# Fitting a nanobody to the helices of a hemerythrin-like protein

A helical surface that mixes leucines and a tryptophan with acids and amides sets a binder two tasks: cover the greasy side chains, and give any polar group it buries a partner to replace water. The target here, a hemerythrin-like domain-containing protein from Pseudomonadota, presents such a surface to a nanobody. All structures and binding effects are computed, not measured, and may be mistaken.

Target sequence: MSAAPVSIAIFEFLDSTHQDIQDHVRQLHGLVDAIESDGLNAATRALARRVLNYFNTEARQHHLDEEKHIFPALLASQDAEVAQAAEHLIQDHGWLEENWIQIAPSLEAATNGNLWFDPAELRHALKVFEALYLDHILLEESLAYPEAKKRMKGIDTIGMGREMARRRVMAQDEVRALA

Starting nanobody: EVQLLESGGGLVQPGGSLRLSCAASVFSLRFNYMSWVRQAPGKGPEWVSGILGLLGTTYYADSVQGRFTISRDNSKNTLYLQMNSLRAEDTAVYYCARRSGPPALQRFDPNDVDSRGQGTLVTVSS

Backbone model:
């Protein structure tokens, strides 16, 4: 469960989400290995569904958390390097989401027991996706988050956590309404 | 106003080595996705190698894997391509390029760039 950071600092939640993303990227690689070894069965289909759901929901919410609460102050920075890094990170979110849109149909097919895709091509796409995410996370943790912490001194982070929690609840309600 | 200036090309015998350089200005190499692209006479462009972002993860076309090494020096804002064990088929104009975005499911597209230099000619001939 991806709980809103009501009882923890915003940056601790964001850091923990980075670990979750990396874990699910590892699960993606494991899924391709399992499909090549054992084909599509109950276990590999269940894994495909879990990873598909994660990147369709929680990963997108994480990008929104940063775009709404972290990056705006960095974009306004008088330090050109900080502002440029924030611009790049926003563009990275778009690129990561586009990469995911290209990968997701294969996972959706797998959840339905359909192996129309080439696992070797999927593995190649996953290596690129992983490298992009790891590089993206490193830039956030090494530059963007430290700079944001400096600029958020005295700012109401409880309100940020409430918005993050509310947005996730509303997204879940929208998915159920469409079902 | 983005500028990329390649140098280091020349005539070399098969089996020889060259090191290409690309000086970048206006933007930092360390935050950007960079590549080397080449174009042989009468052929379309071919992606050769890339280096990604802050981690500096490197990628190579199959045709150059094990012979070429991409690297950069962030303090000089300079990208390099070390080319060893050169073959006649490596003859081309080599361009340093900043990518407009990462690849999707495909390997790196040589035309997916937002900036490139004028190129430097490498001729591998007896």
């Amino acid at each position: 469960m991806s709980a809103a950071p009501v009882s923890i600092a915003i940056f601790e939640f964001l850091d923990s989400t980075h670990q979750d993303i990396q874990d699910h990227v590892r699960q993606l690689h494991g899924l391709v290995d399992a499909i090549e070894s054992d084909g599509l069965n109950a276990a590999t289909r269940a894994l495909a569904r879990r990873v598909l759901n994660y990147f369709n929901t929680e990963a997108r919410q994480h990008h929104l958390d940063e775009e709404k609460h972290i990056f705006p102050a960095l974009l306004a920075s008088q330090d050109a390097e900080v502002a440029q890094a924030a611009e790049h990170l926003i563009q990275d979110h778009g690129w990561l989401e586009e990469n995911w849109i290209q990968i997701a149909p294969s996972l959706e097919a797998a959840t339905n027991g359909n192996l129309w895709f080439d696992p070797a091509e999927l593995r190649h796409a996953l290596k690129v996706f992983e490298a992009l995410y790891l590089d993206h996370i490193l830039l956030e943790e090494s530059l963007a988050y430290p700079e944001a912490k400096k600029r958020m001194k005295g700012i109401d982070t409880i309100g940020m956590g409430r918005e993050m929690a509310r947005r996730r609840v509303m997204a879940q309600d929208e998915v159920r309404a469409l079902a | 106003e983005v500028q990329l200036l390649e140098s280091g090309g020349g005539l070399v015998q098969p089996g020889g080595s060259l090191r290409l350089s690309c000086a970048a200005s206006v933007f930092s190499l360390r935050f950007n996705y960079m590549s080397w692209v080449r174009q042989a006479p009468g052929k379309g462009p071919e992606w050769v190698s890339g280096i990604l972002g802050l981690l500096g993860t490197t990628y190579y076309a199959d045709s150059v894997q094990g012979r070429f090494t991409i690297s950069r020096d962030n303090s000089k804002n300079t990208l390099y391509l070390q080319m060893n064990s050169l073959r006649a088929e490596d003859t081309a104009v080599y361009y340093c390029a900043r990518r407009s975005g990462p690849p999707a499911l495909q390997r790196f597209d040589p035309n997916d760039v937002d900036s490139r230099g004028q190129g430097t000619l490498v001729t591998v001939s007896s």

Numbering runs sequentially along each chain rather than following an antibody scheme. At the start, the nanobody's CDR1 loop places F31 and Y33 around target H88. In CDR2, L54 and L55 hydrogen bond through their backbones to target D135, while CDR3 lies against target W95 and V128.

## P102S

Predicted affinity increases when serine replaces this CDR3 proline. The proline rests against target W95 and L132. Serine keeps the W95 contact and adds a hydrogen bond to target N99, which proline's side chain cannot offer and which plausibly explains the gain. This mutant becomes the running best.

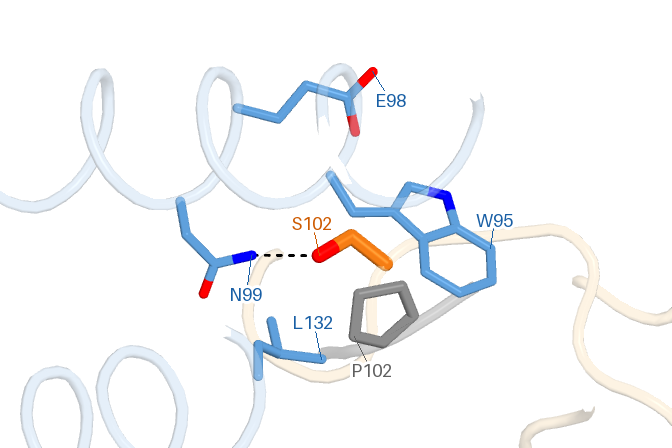
P102S, with the old side chain in gray, the new one in orange, and target W95, E98, N99 and L132 in blue. The close-ups each come from a single predicted structure, whose polar contacts are dashed; some don't hold up in repeat predictions, and the text doesn't count them.

## R99M

With R99M, also in CDR3, predicted binding is stronger. Arginine and methionine both only graze target W95, and binder P103 loses its contact with that ring, so the contacts do not explain the result. The substitution is carried forward.

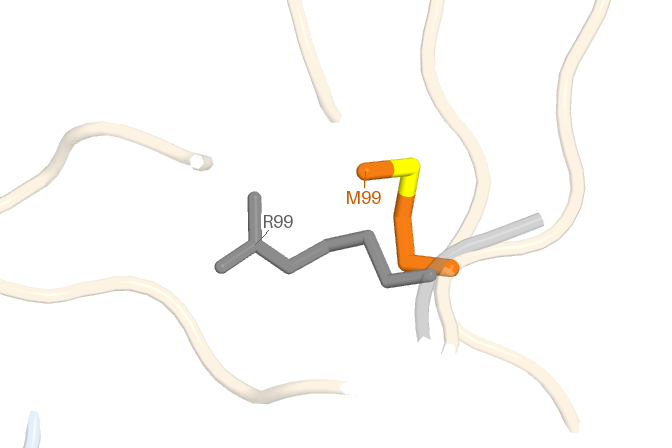
R99M, with no target residue near enough to be drawn.

## F31V

F31V leaves predicted affinity about the same. The CDR1 phenylalanine touches target E81, A85, L139 and L143. Valine retains L139 and the backbone hydrogen bond to target H88, and also leans on that histidine. Binder S28 loses its bond to target Q84, but binder L52 gains contact with target A131 and L132, which may offset the losses. The running best keeps F31.

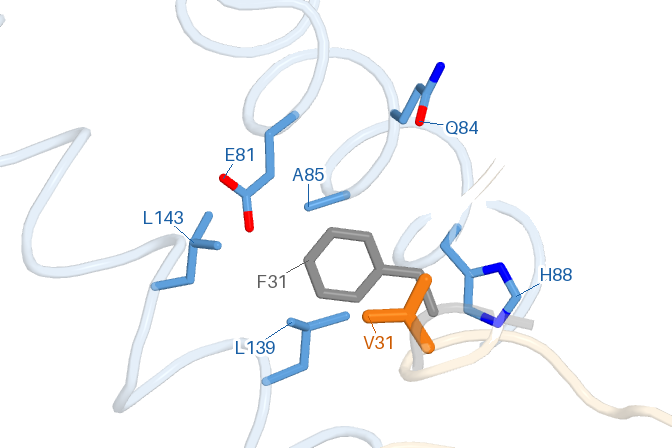
F31V among target E81, Q84, A85, H88, L139 and L143.

## L55F

Predicted binding is far weaker with L55F. The CDR2 leucine nestles against target L134, D135 and L138, its backbone bonded to D135. With phenylalanine, no reliable bound arrangement emerges. The rigid ring may be too bulky for this spot, and L55 stays.

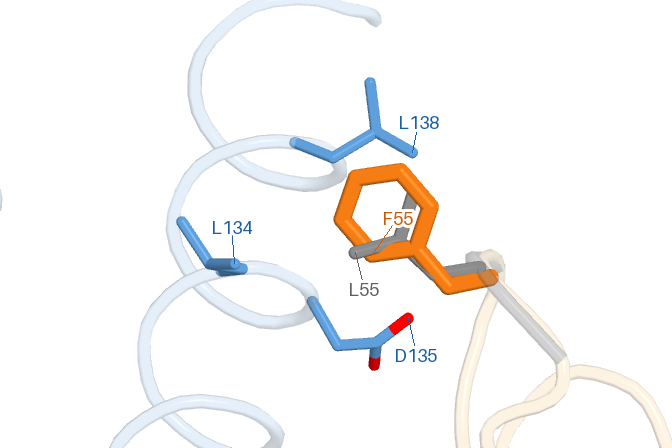
L55F beside target L134, D135 and L138.

## G101Y

G101Y sharply decreases predicted affinity. The glycine makes only glancing contact with target W95, and the tyrosine mutant cannot be placed on the target with confidence. CDR3 may need glycine's small size or its freedom to adopt unusual backbone angles. G101 is retained.

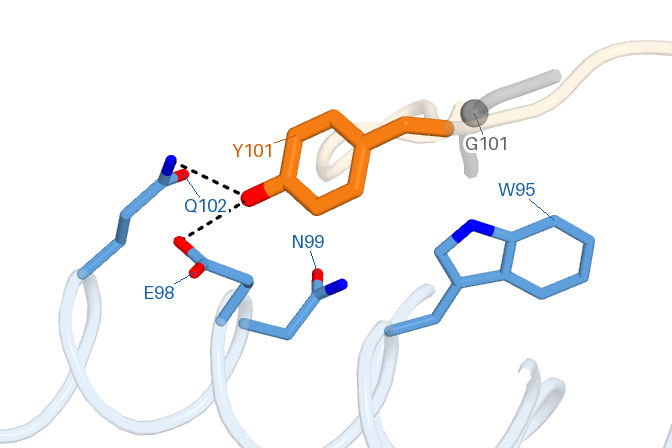
G101Y near target W95, E98, N99 and Q102.

## V26S + S28L

Together, these CDR1 substitutions increase predicted affinity. Position 26 skims target Q84 before and after. L28 preserves the backbone hydrogen bond to Q84 and reaches target E81, while binder F31 gains contact with target H88. The extra packing may help, but neither substitution is tested alone. Both join the running best.

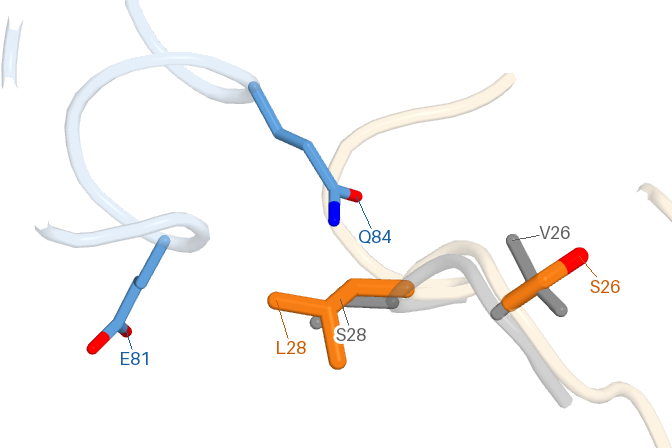
V26S + S28L with target E81 and Q84.

## F31M

Methionine at position 31 makes predicted binding weaker. It holds on to target A85 and L139 and the backbone bond to H88, but gives up the ring's packing against E81, Q84 and H88. A new contact between binder L28 and target Q84 apparently does not compensate, and F31 remains.

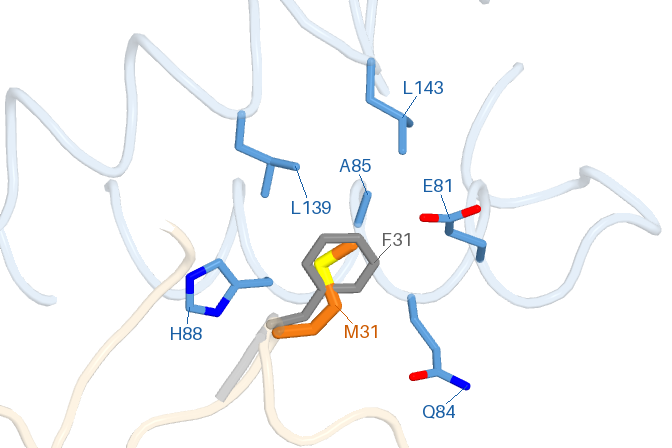
F31M alongside target E81, Q84, A85, H88, L139 and L143.

## S102F

Predicted affinity decreases steeply with S102F. In the running best, serine touches target W95 and L132 and hydrogen bonds to N99. Phenylalanine meets target W95 and V128 but loses L132 and the bond. Binder P103 also comes off V128, suggesting that the ring crowds its neighbor. The mutant is set aside.

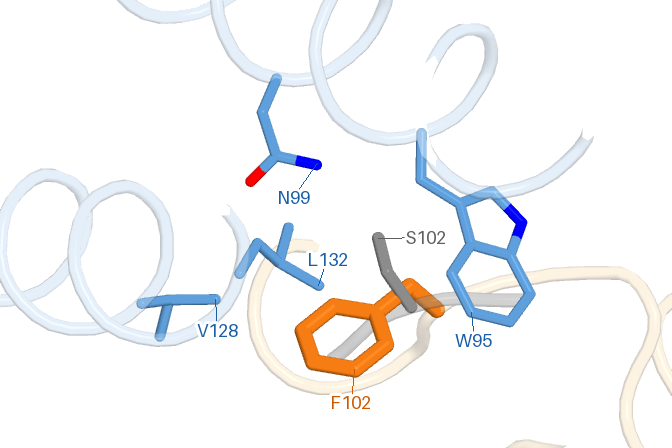
S102F with target W95, N99, V128 and L132.

## S102V

S102V gives much weaker predicted binding. Valine keeps only the contact with target L132, losing both W95 and the bond to N99. Because valine is fairly small, bulk alone seems unlikely to explain this position's preference, and the missing hydroxyl probably matters. Serine stays.

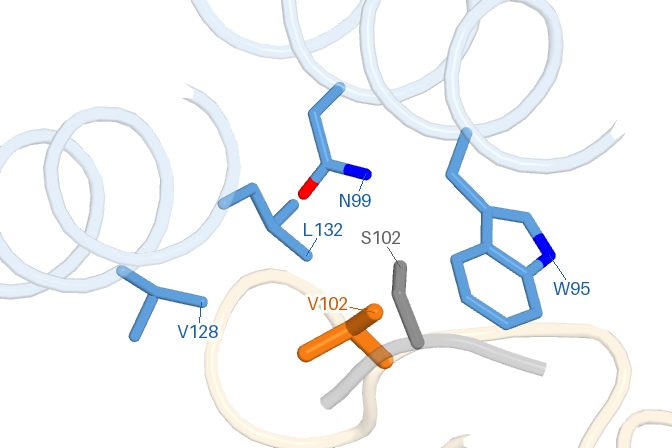
S102V amid target W95, N99, V128 and L132.

## S102M

With S102M, predicted affinity decreases. Methionine lies against target W95, N99 and L132, the same neighbors as serine, but makes no hydrogen bond to N99. Its flexibility may be why it costs less than phenylalanine or valine. The running best is unchanged.

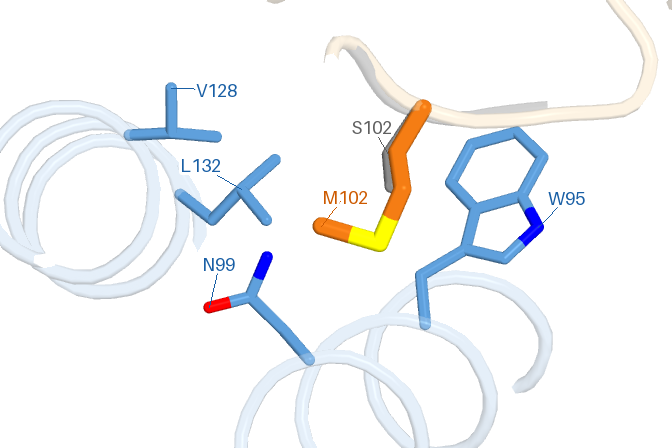
S102M next to target W95, N99, V128 and L132.

## F27L

Predicted binding is stronger with F27L in CDR1. Neither side chain does more than brush target Q84, but the adjacent binder residue, L28, now settles against that glutamine. The benefit may therefore be indirect, arising from how the loop sits. F27L is carried forward.

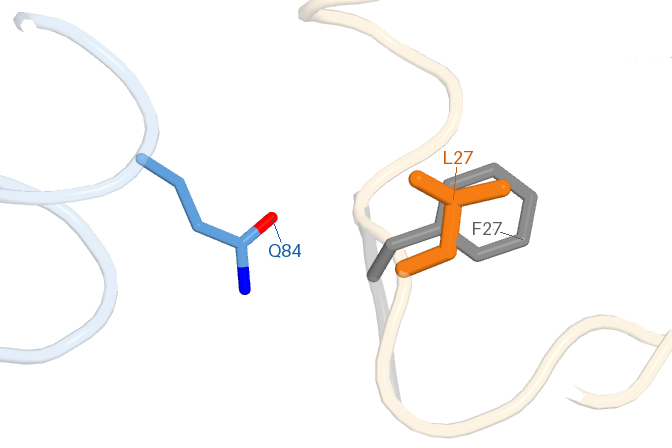
F27L near target Q84.

## Y59W + G101Y

This pair produces a large decrease in predicted affinity. In CDR2, tryptophan presses on target V128 and A131, which Y59 hardly reaches. Position 101 remains marginal to target W95, and binder P103 gains contact with target W95 and L132. These added contacts do not explain the loss. G101Y is a suspect, given its earlier result alone, but the effect of Y59W is not isolated. Neither is kept.

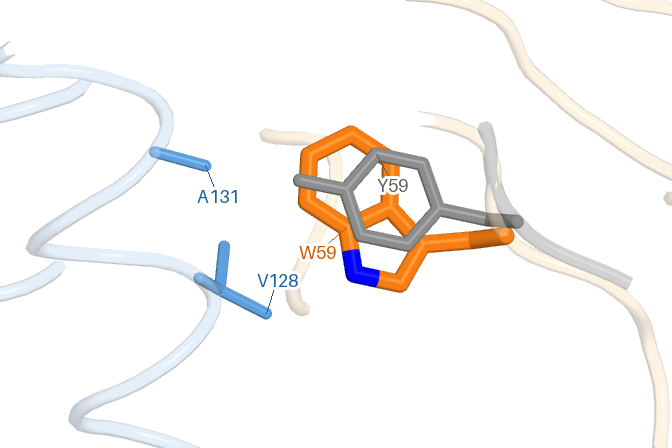
Y59W with target V128 and A131.

## F31L

F31L weakens predicted binding. Leucine maintains contact with target Q84, A85 and L139 and the backbone bond to H88, but no longer packs against E81 or H88. Methionine also lacks H88 packing, whereas the tolerated valine has it. That could matter, although valine is tested with different CDR1 neighbors. Phenylalanine stays.

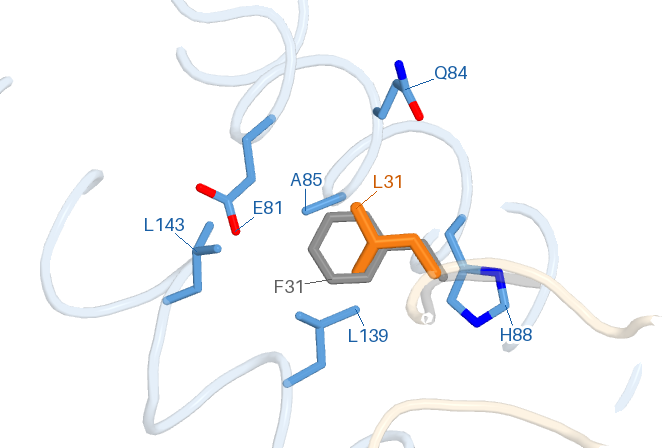
F31L facing target E81, Q84, A85, H88, L139 and L143.

## Y59I

Isoleucine at position 59 makes predicted binding far weaker. Tyrosine sits at the fringe of target V128 and A131, and isoleucine has no consistent target contact. So small a change in contacts hardly accounts for the penalty, and the tyrosine may instead support the nanobody's own loops. Y59 is retained.

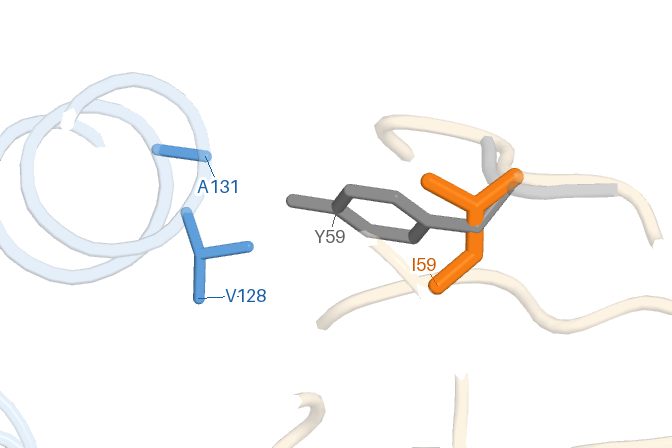
Y59I beside target V128 and A131.

## L105K

Predicted affinity is essentially unchanged by L105K. The CDR3 leucine rests on target Q102 and A125, while lysine finds no lasting partner. Binder S102 loses its bond to target N99, but binder P103 and A104 gain contact with target L132 and N99, respectively, perhaps balancing the losses. The running best keeps L105.

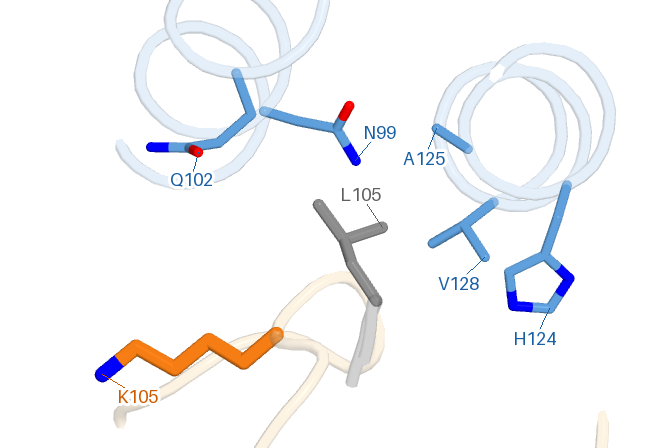
L105K with target N99, Q102, H124, A125 and V128.

## T57W

With T57W, predicted binding holds about level. The CDR2 threonine touches target A131. Tryptophan keeps that contact, hydrogen bonds to the A131 backbone and extends to target L134, while binder S26 gains a backbone bond to target Q84. The contacts leave it unclear why no benefit follows. T57 stays.

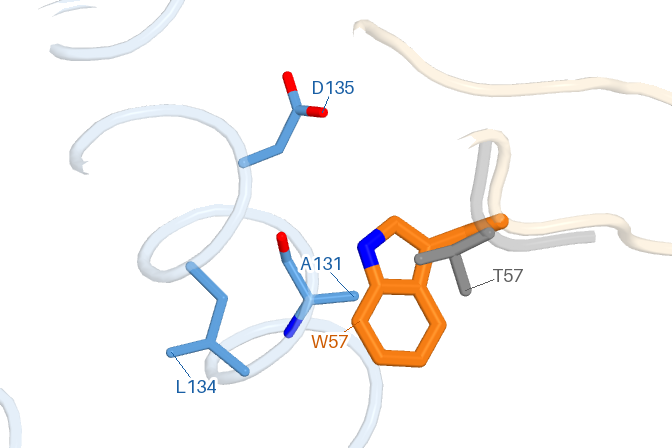
T57W against target A131, L134 and D135.

## The overall best design

The best design combines V26S + F27L + S28L + R99M + P102S, and its predicted binding is far stronger than that of the starting nanobody. Its interface is modelled with confidence.

Final nanobody: EVQLLESGGGLVQPGGSLRLSCAASSLLLRFNYMSWVRQAPGKGPEWVSGILGLLGTTYYADSVQGRFTISRDNSKNTLYLQMNSLRAEDTAVYYCARMSGSPALQRFDPNDVDSRGQGTLVTVSS

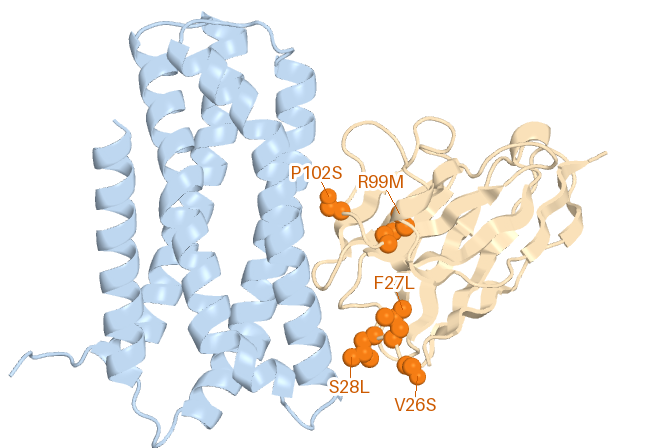
The whole final complex, with the target in pale blue, the binder in pale orange and side chains that differ from the start as orange spheres.

## What this target wants from a binder

In CDR1, the predictions favor hydrophobic side chains backed by main-chain hydrogen bonds. Binder L28 and F31 cover target E81 and Q84 and bond to Q84 and H88, respectively, while binder R30 forms a salt bridge with E81. Phenylalanine suits position 31, and valine matches it in the setting tested.

In CDR2, the favored design lays L52, L54 and L55 along the target helix from A131 to L139, with backbone groups satisfying target D135. In CDR3, the predictions favor a small polar serine at 102, which can touch target W95 and bond to N99. Binder Y33 and S100 also engage W95, and P103 covers target V128. At the margins, methionine is preferred to arginine at binder position 99 and leucine to phenylalanine at 27, while 57 tolerates tryptophan and 105 tolerates lysine.

The predictions argue against phenylalanine at binder position 55, tyrosine at 101, isoleucine at 59, methionine or leucine at 31, and hydrophobic replacements for S102. They also caution against judging by contacts alone: extra packing need not raise predicted affinity, and a residue that scarcely meets the target can be costly to change.